# Substitutions in a minibinder against a Micrococcaceae acyl-CoA thioesterase

Target, an acyl-CoA thioesterase from Micrococcaceae: MPERFEMLIPLRWSDQDVNGHINNARIVTLMEEARVRWLNIKAAADGLDSFRCPKVVASLNVEYKKPVSYEDELKLVLDISRVGNGSFTVRHTGIQEGATVFTGTTVVVPLDPESNRPRKLTAAETAYLARYAETAPVAS

Starting minibinder: QDLEIDLNYSEENLQEAIAEATDKAAEVFMEIPDDDMEGPVFYPAVVVIINGEIYLDYYYEFKKGGKDRVETVRVRLKQ

Predicted complex (target, then binder):
Amino acid sequence: MPERFEMLIPLRWSDQDVNGHINNARIVTLMEEARVRWLNIKAAADGLDSFRCPKVVASLNVEYKKPVSYEDELKLVLDISRVGNGSFTVRHTGIQEGATVFTGTTVVVPLDPESNRPRKLTAAETAYLARYAETAPVAS
Amino acid sequence: QDLEIDLNYSEENLQEAIAEATDKAAEVFMEIPDDDMEGPVFYPAVVVIINGEIYLDYYYEFKKGGKDRVETVRVRLKQ
Repeated sequence: MPERFEMLIPLRWSDQDVNGHINNARIVTLMEEARVRWLNIKAAADGLDSFRCPKVVASLNVEYKKPVSYEDELKLVLDISRVGNGSFTVRHTGIQEGATVFTGTTVVVPLDPESNRPRKLTAAETAYLARYAETAPVAS
Repeated sequence: QDLEIDLNYSEENLQEAIAEATDKAAEVFMEIPDDDMEGPVFYPAVVVIINGEIYLDYYYEFKKGGKDRVETVRVRLKQ
């Protein structure tokens, strides 16, 4: 099984909408927080600090499966669905009470911190992300 | 510079096709010479649908020699 980054995300009372659920737009912000905790912090602690760079979210998709409750713990599970030459796709799964409440994907383009231009992933970055990617299907 | 790229997709792999399109657009933009380049911005795709055809338009804005420049890549998603 590939590795996954998991964390419990703190929820704020003020993030609720008038319907008593966590605001859908705030879910995107929580997804970003989890990516930062993983790529900018955890990866650096694992010996890969080049992801402490500017990054562009070039595409974002979120599917809201169930309302997100303030009163229940929200777990975010992150893994990698694609590694390209200069981009990668992060898959996010939000879980409350053992059920998926949302899923989302972001296509991330890392930038060179000096030039602010898109850049290729390094071999170390590709190898790190591959630890969190599903195994390629068996060719038959 | 307008560059057009064709990519195949199916309903089951649309997100993968979008990710591949993004990767190809980023590759094109990273090859633009960077002498005198200032303040580059890579925008998310603009989705354009014409006669049932899906296009992903990527824009890369920067200054070069004090002048504003825009480079574009269009990816057509074909079934």

All structures and effects described here were predicted by computation, and none was measured experimentally.

## Round 1

Pro40Gly and Phe42Leu altered the binder's second strand, where Pro40 had rested against target Asn116 and Arg117, and Phe42 against target Val109 and Pro118. The pair was predicted to improve binding and gave the new working design. The Gly40 backbone hydrogen-bonded to target Asn116, and Leu42 met target Val56 and Val109. Glycine may have let the strand approach the target loop while leucine suited the valines, but their effects were not separated.

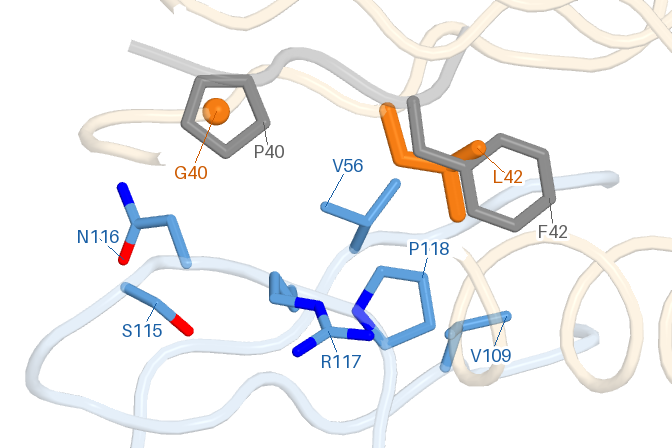
Phe42Leu and Pro40Gly near target Val56, Val109 and Asn116, with old side chains gray, new ones orange and target residues blue. Throughout, dashed lines are the polar contacts of just the one model drawn; the description keeps to bonds found in a majority of the models.

## Round 2

Tyr60Phe removed a hydroxyl from the binder's fourth strand. The tyrosine had hydrogen-bonded to the backbone of target Asn116 and lain against Arg117 and Pro118. This single substitution was computed to be favorable and was kept. Phe60 contacted all of these residues without the hydrogen bond, suggesting that the ring mattered more than the hydroxyl, which may not have repaid the cost of shedding water.

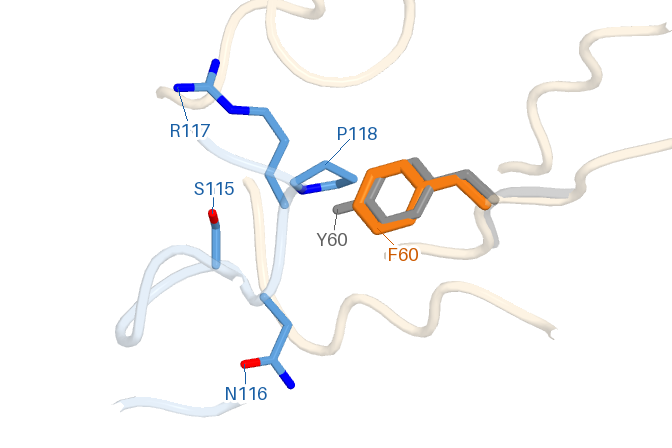
Tyr60Phe beside target Asn116, Arg117 and Pro118.

## Round 3

Met30Ala, Gly39Pro and Phe60Asn were combined. The binder's helical Met30 had contacted target Arg117, Arg119 and Lys120, Gly39 had grazed target Ser115, and Phe60 had covered target residues 116–118. Predicted binding was severely impaired, and the variant was discarded. No reliable complex emerged. Losing two large nonpolar side chains was a plausible cause, as was stiffening the strand with proline.

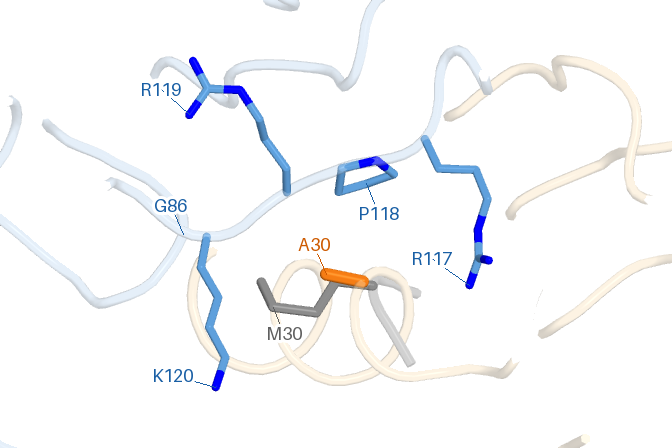
Met30Ala beside target Arg117, Pro118, Arg119 and Lys120.

## Round 4

Gln15Glu and Ile18Thr lay in the binder's helix, and Ala45Val in a loop. Gln15 had touched target Asn61, Ile18 had skimmed target Ser59, and Ala45 had shared a backbone hydrogen bond with target Ala58. The set was computed to be neutral and was not adopted. Glu15 and Thr18 made only marginal contact, while Val45 kept the backbone bond, so these side chains probably contributed little.

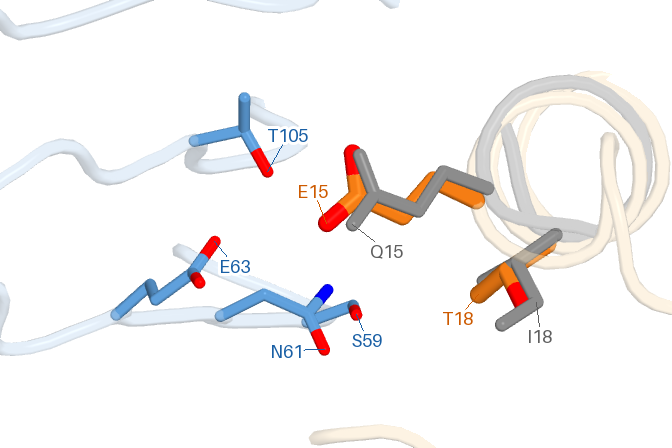
Gln15Glu and Ile18Thr near target Ser59, Asn61 and Thr105.

## Round 5

Gly40Gln was paired with Phe60Tyr. The Gly40 backbone had bonded to target Ser115 and Asn116, and Phe60 had rested on the same loop. Together the substitutions were expected to hurt, and neither was kept. Gln40 still bonded to both target residues and Tyr60 regained its bond to Asn116, but binder Met37 lost contact with target Arg117. Round 2 suggested that the tyrosine bore at least some of the cost.

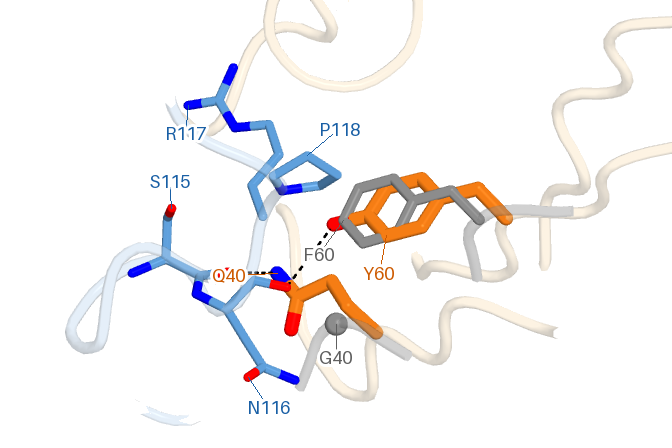
Phe60Tyr and Gly40Gln beside target Ser115, Asn116, Arg117 and Pro118.

## Round 6

This round introduced Asp23Leu, Glu27Asn, Ile32Tyr and Gly40His. From the binder's helix, Asp23 had hydrogen-bonded to the backbone of target Asn85, Gly86 and Ser87 and to the Ser87 side chain, and Glu27 to Asn85. The Ile32 and Gly40 backbones had bonded to target residues 115–117. The variant was predicted to bind far more weakly and was dropped. Its position on the target was uncertain. Leucine cannot reproduce the aspartate's hydrogen bonds, making it a likely, though not isolated, cause.

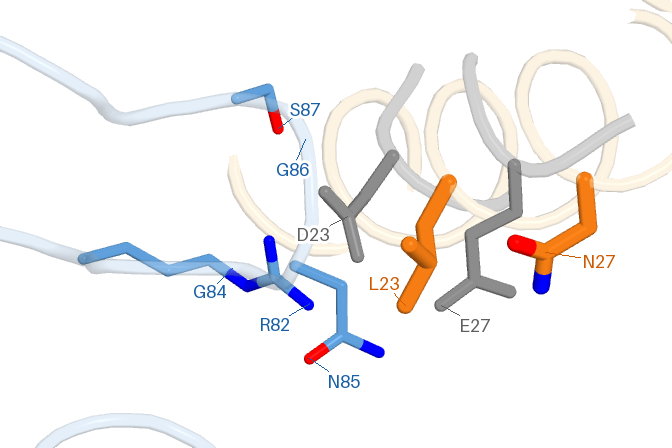
Asp23Leu and Glu27Asn, laid onto the earlier design's pose, near target Asn85, Gly86 and Ser87.

## Round 7

Asp34Lys, Met37Ile and Ala45Pro changed binder loops. Asp34 had formed a salt bridge with target Arg117 but sat near the like-charged target Asp112. Met37 had touched target Ser115 and Arg117, and Ala45 had bonded to the Ala58 backbone. The combination was expected to help and became the working design. Lys34 formed a salt bridge with Asp112 while lying along Arg117, Ile37 kept the methionine's partners, and Pro45 traded the backbone bond for packing against Ala58. Turning repulsion into attraction offered the simplest explanation, although all three substitutions could have contributed.

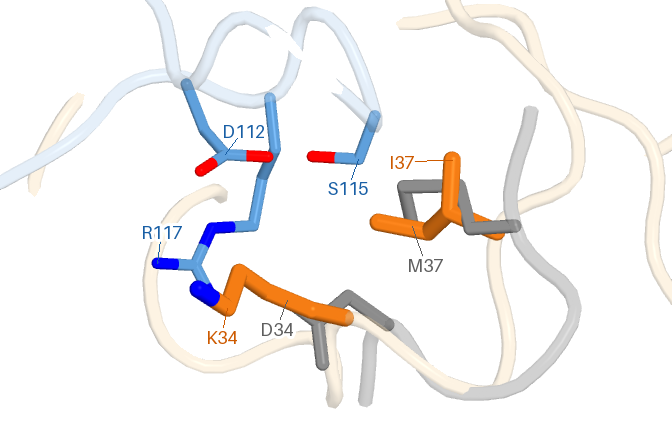
Asp34Lys and Met37Ile near target Asp112, Ser115 and Arg117.

## Round 8

Ala19Ser, Glu27Arg and Ile32Val came next. Binder Ala19 had lightly touched target Arg82, Ser87, Thr89 and Val107, while Glu27 had bonded to target Asn85 and the Ile32 backbone to Arg117. The result was computed to be unfavorable and was set aside. Ser19 gained a hydrogen bond to Thr89 and Val32 kept the backbone bond, but Arg27 merely leaned on Asn85. That lost bond, or a hydroxyl placed near Val107, may have been responsible.

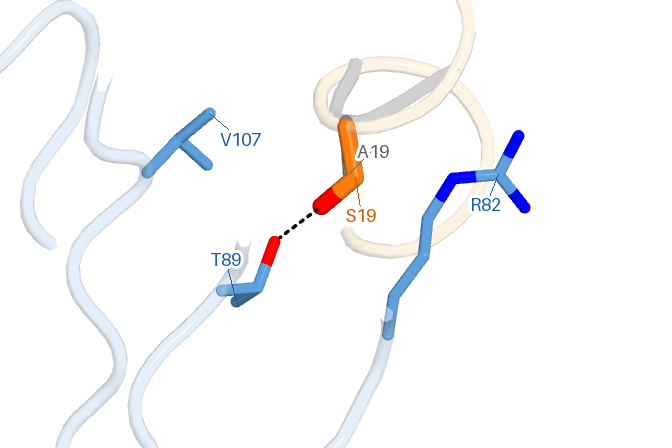
Ala19Ser near target Arg82, Thr89 and Val107.

## Round 9

Glu20Ala, Glu27Met, Ile37Leu and Phe60Met were made together. Glu20 had contacted target Arg82, Glu27 had bonded to target Asn85, and Ile37 and Phe60 had flanked target Arg117. These substitutions were predicted to impair binding, leaving the working design unchanged. Ala20 and Leu37 scarcely reached their partners, Met27 lacked the hydrogen bond, and Met60 no longer touched Asn116. The salt bridge from binder Lys34 and backbone bonds from Met30 and Gly40 also disappeared, suggesting a looser hold on the target loop.

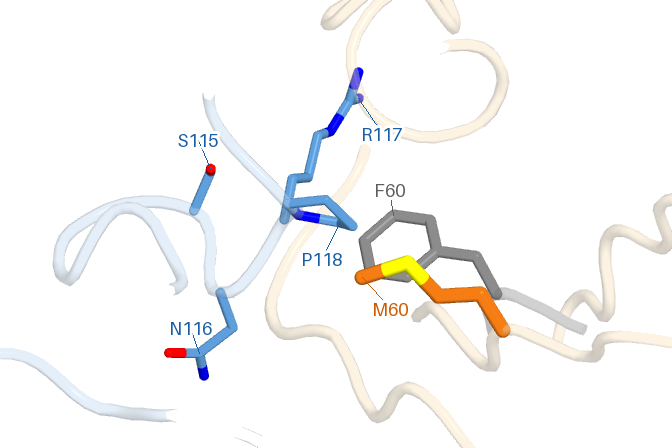
Phe60Met beside target Asn116, Arg117 and Pro118.

## Round 10

Ala19Ile, Glu20Trp, Asp23Thr and Phe29Tyr all fell in the binder's helix. Ala19 and Glu20 had lain near target Arg82, Asp23 had bonded to target residues 85–87, and Phe29 had met target Pro118. A large loss of binding was predicted, and the set was rejected. No dependable binding arrangement was found. As in round 6, Asp23 had been replaced, although added bulk at positions 19 and 20 could also have displaced the helix.

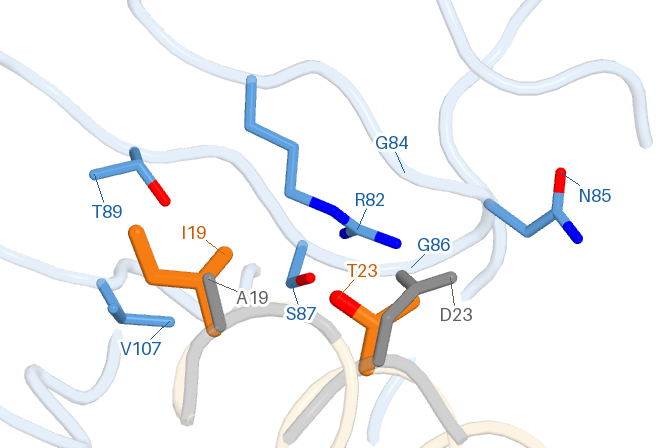
Asp23Thr and Ala19Ile, laid onto the earlier design's pose, near target Arg82, Asn85, Ser87 and Val107.

## Round 11

Gln15Lys alone replaced a helix residue that had hydrogen-bonded to target Asn61. The variant was predicted to bind more weakly and was not retained. Lys15 still touched Asn61 and formed a salt bridge with target Glu63, but lost the hydrogen bond. The new charge pair, perhaps weakened by surrounding water, apparently did not compensate in this design.

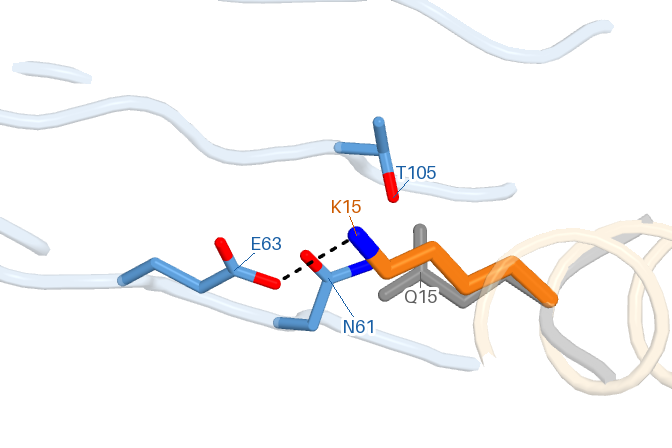
Gln15Lys near target Asn61, Glu63 and Thr105.

## Round 12

Gln15Asn accompanied Met30Phe. Gln15 had bonded to target Asn61, while Met30 had lain against target Arg119 and Lys120, its backbone bonded to Arg117. Predicted binding was essentially unchanged, so the working design stood. Asn15 preserved the hydrogen bond, and Phe30 added contacts with target Asn85, Gly86 and Pro118. The ring appeared to fit, but wider contact brought no evident benefit.

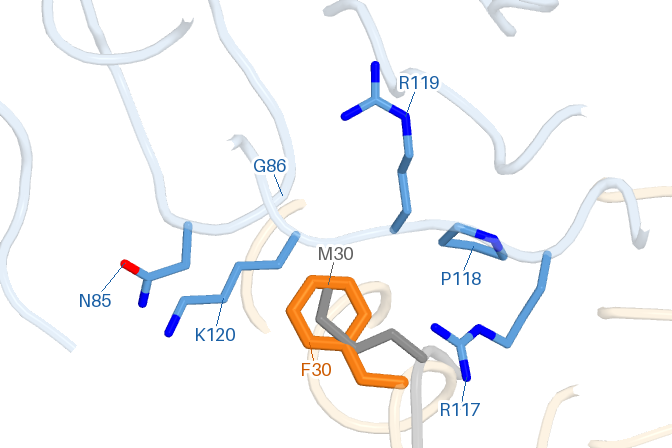
Met30Phe among target Asn85, Gly86, Pro118, Arg119 and Lys120.

## Round 13

Gln15Lys returned with Leu3Lys, Val47Arg and Phe62Tyr. Only Gln15, bonded to target Asn61, had made steady contact; the others belonged to binder strands. This variant was predicted to bind more tightly, and all four substitutions were carried forward. Lys15 touched Asn61 without a salt bridge, and the other new residues made no lasting contact. Binder Met30 gained contact with target Pro118, and Leu42 with target Leu111. Because Gln15Lys alone had been unfavorable, the gain probably depended on indirect effects of the strand substitutions.

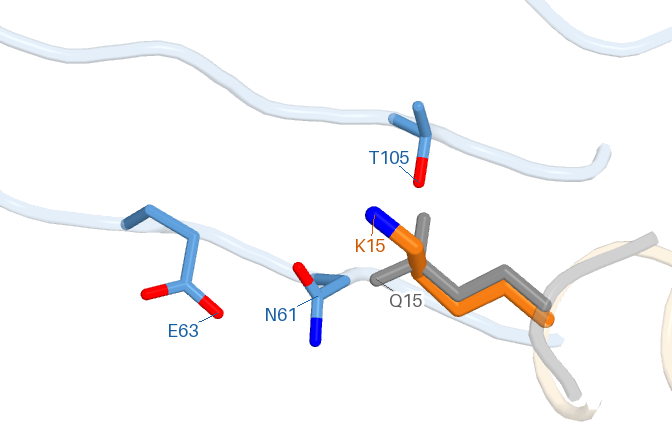
Gln15Lys beside target Asn61, Glu63 and Thr105.

## Round 14

Thr22Val, Lys34Ala and Ile50Pro were tried together. Helical Thr22 had contacted target Ala58 and Val107, Lys34 had paired with target Asp112, and Ile50, in the third strand, had no steady partner on the target. The effect was computed to be strongly unfavorable, and none was kept. Val22 preserved its contacts, but Ala34 lost the salt bridge and binder Leu42 lost target Leu111 and Pro118. Proline, lacking a backbone NH, may also have distorted the binder's sheet.

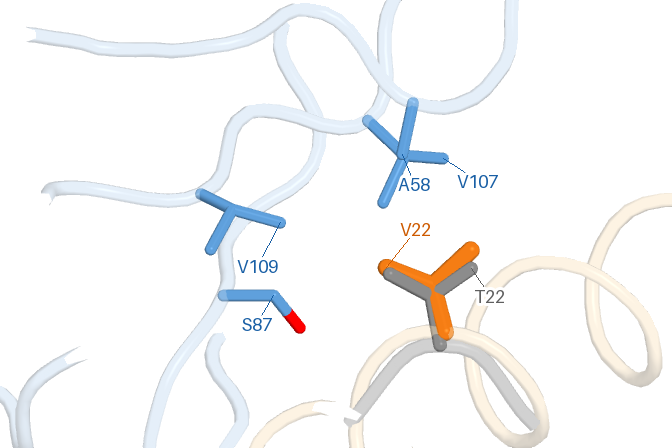
Thr22Val near target Ala58, Val107 and Val109.

## Round 15

Ala19Ser was combined with Ala26Met and Pro44Tyr. The helical alanines had touched target Val107 and Pro118, respectively, and loop residue Pro44 had brushed target Val57 and Ala58. The substitutions were expected to hurt and were abandoned. Ser19 again bonded to target Thr89, Met26 reached Val109 and Tyr44 met Val56. However, binder Thr22 lost contact with target Ala58, and Asp23 packed less closely with Ser87, suggesting that the larger side chains had shifted the helix.

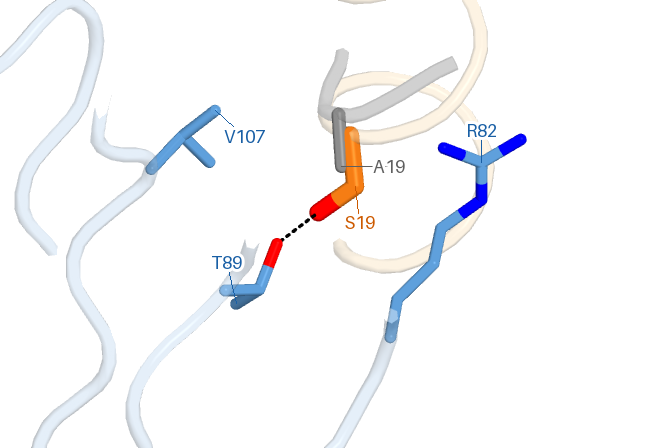
Ala19Ser beside target Arg82, Thr89 and Val107.

## Round 16

This variant carried Glu20Asp, Met30Phe and Lys34Glu. Glu20 had just reached target Arg82, Met30 had spanned target Gly86 and residues 117–120, and Lys34 had paired with target Asp112. Binding was predicted to weaken, and the working design was retained. Asp20 gained a salt bridge with Arg82, but Phe30 missed Gly86 and Pro118, and Glu34 lost Asp112. Since Met30Phe had been tolerated in round 12, the charge reversal at position 34 was the likelier cause.

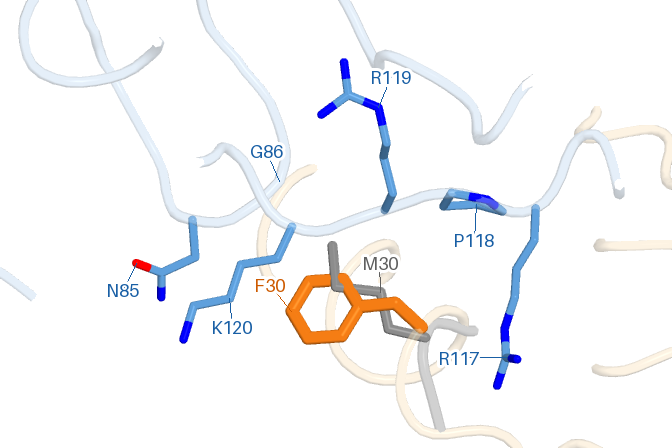
Met30Phe near target Gly86, Pro118, Arg119 and Lys120.

## Round 17

Lys24Ile in the helix, Val48Ser in the third strand and Glu71Lys in the fifth replaced binder residues without steady target contact. The combination was predicted to improve binding and was adopted. The new side chains likewise stayed off the target, and only binder Met30 gained contact, with target Arg117. The contacts did little to explain the improvement.

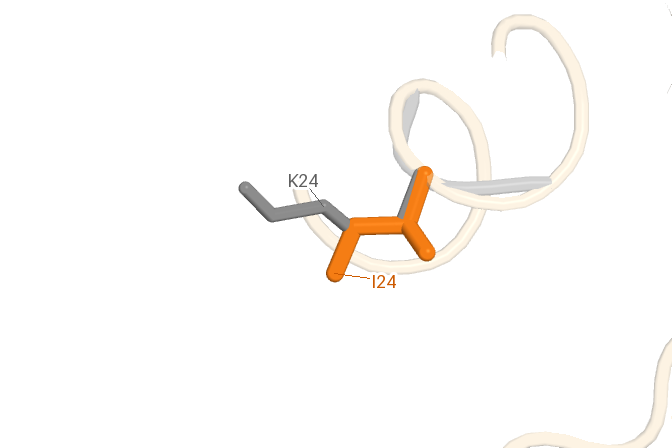
Lys24Ile, with no target residue close enough to be drawn.

## The final design and what the target favors

The best design, from round 17, combined the substitutions of rounds 1, 2, 7, 13 and 17. Its interface was modelled with confidence, and it was predicted to bind far more tightly than the starting minibinder.

Final sequence: QDKEIDLNYSEENLKEAIAEATDIAAEVFMEIPKDDIEGGVLYPPVRSIINGEIYLDYYFEYKKGGKDRVKTVRVRLKQ

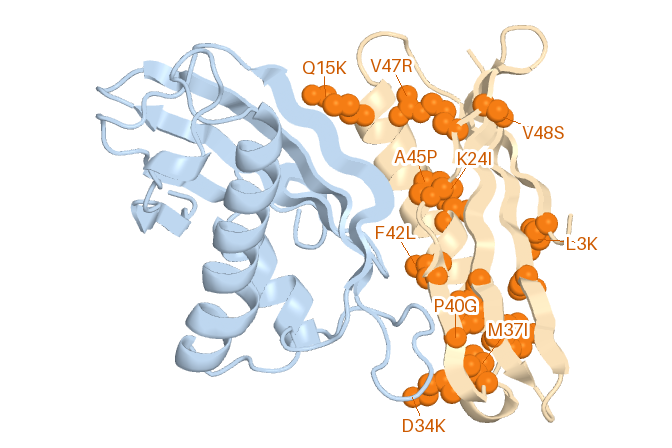
The final complex, with the target pale blue, the binder pale orange and side chains that differ from the start as orange spheres.

The predictions favored a binder that surrounded the target loop from Leu111 to Lys120. This called for phenylalanine rather than tyrosine at binder position 60, the only favorable substitution made alone. Other preferences were inferred from combinations: lysine at 34 opposite target Asp112, a large nonpolar residue at 30, isoleucine at 37, glycine at 40 against the loop backbone, and leucine at 42 among target Val56, Val109, Leu111 and Pro118.

Along the binder's helix, the predictions favored keeping Asp23 and Glu27 as hydrogen-bond partners for target residues 85–87, and small alanines at 19 and 26. Position 15 showed no consistent preference.

Variants fared poorly in the predictions when they replaced Asp23, removed the positive charge at 34 or the ring at 60, or introduced proline into a strand, although each such change came with others. An added hydrogen bond or salt bridge did not by itself signal better predicted binding, particularly when existing contacts were lost in exchange.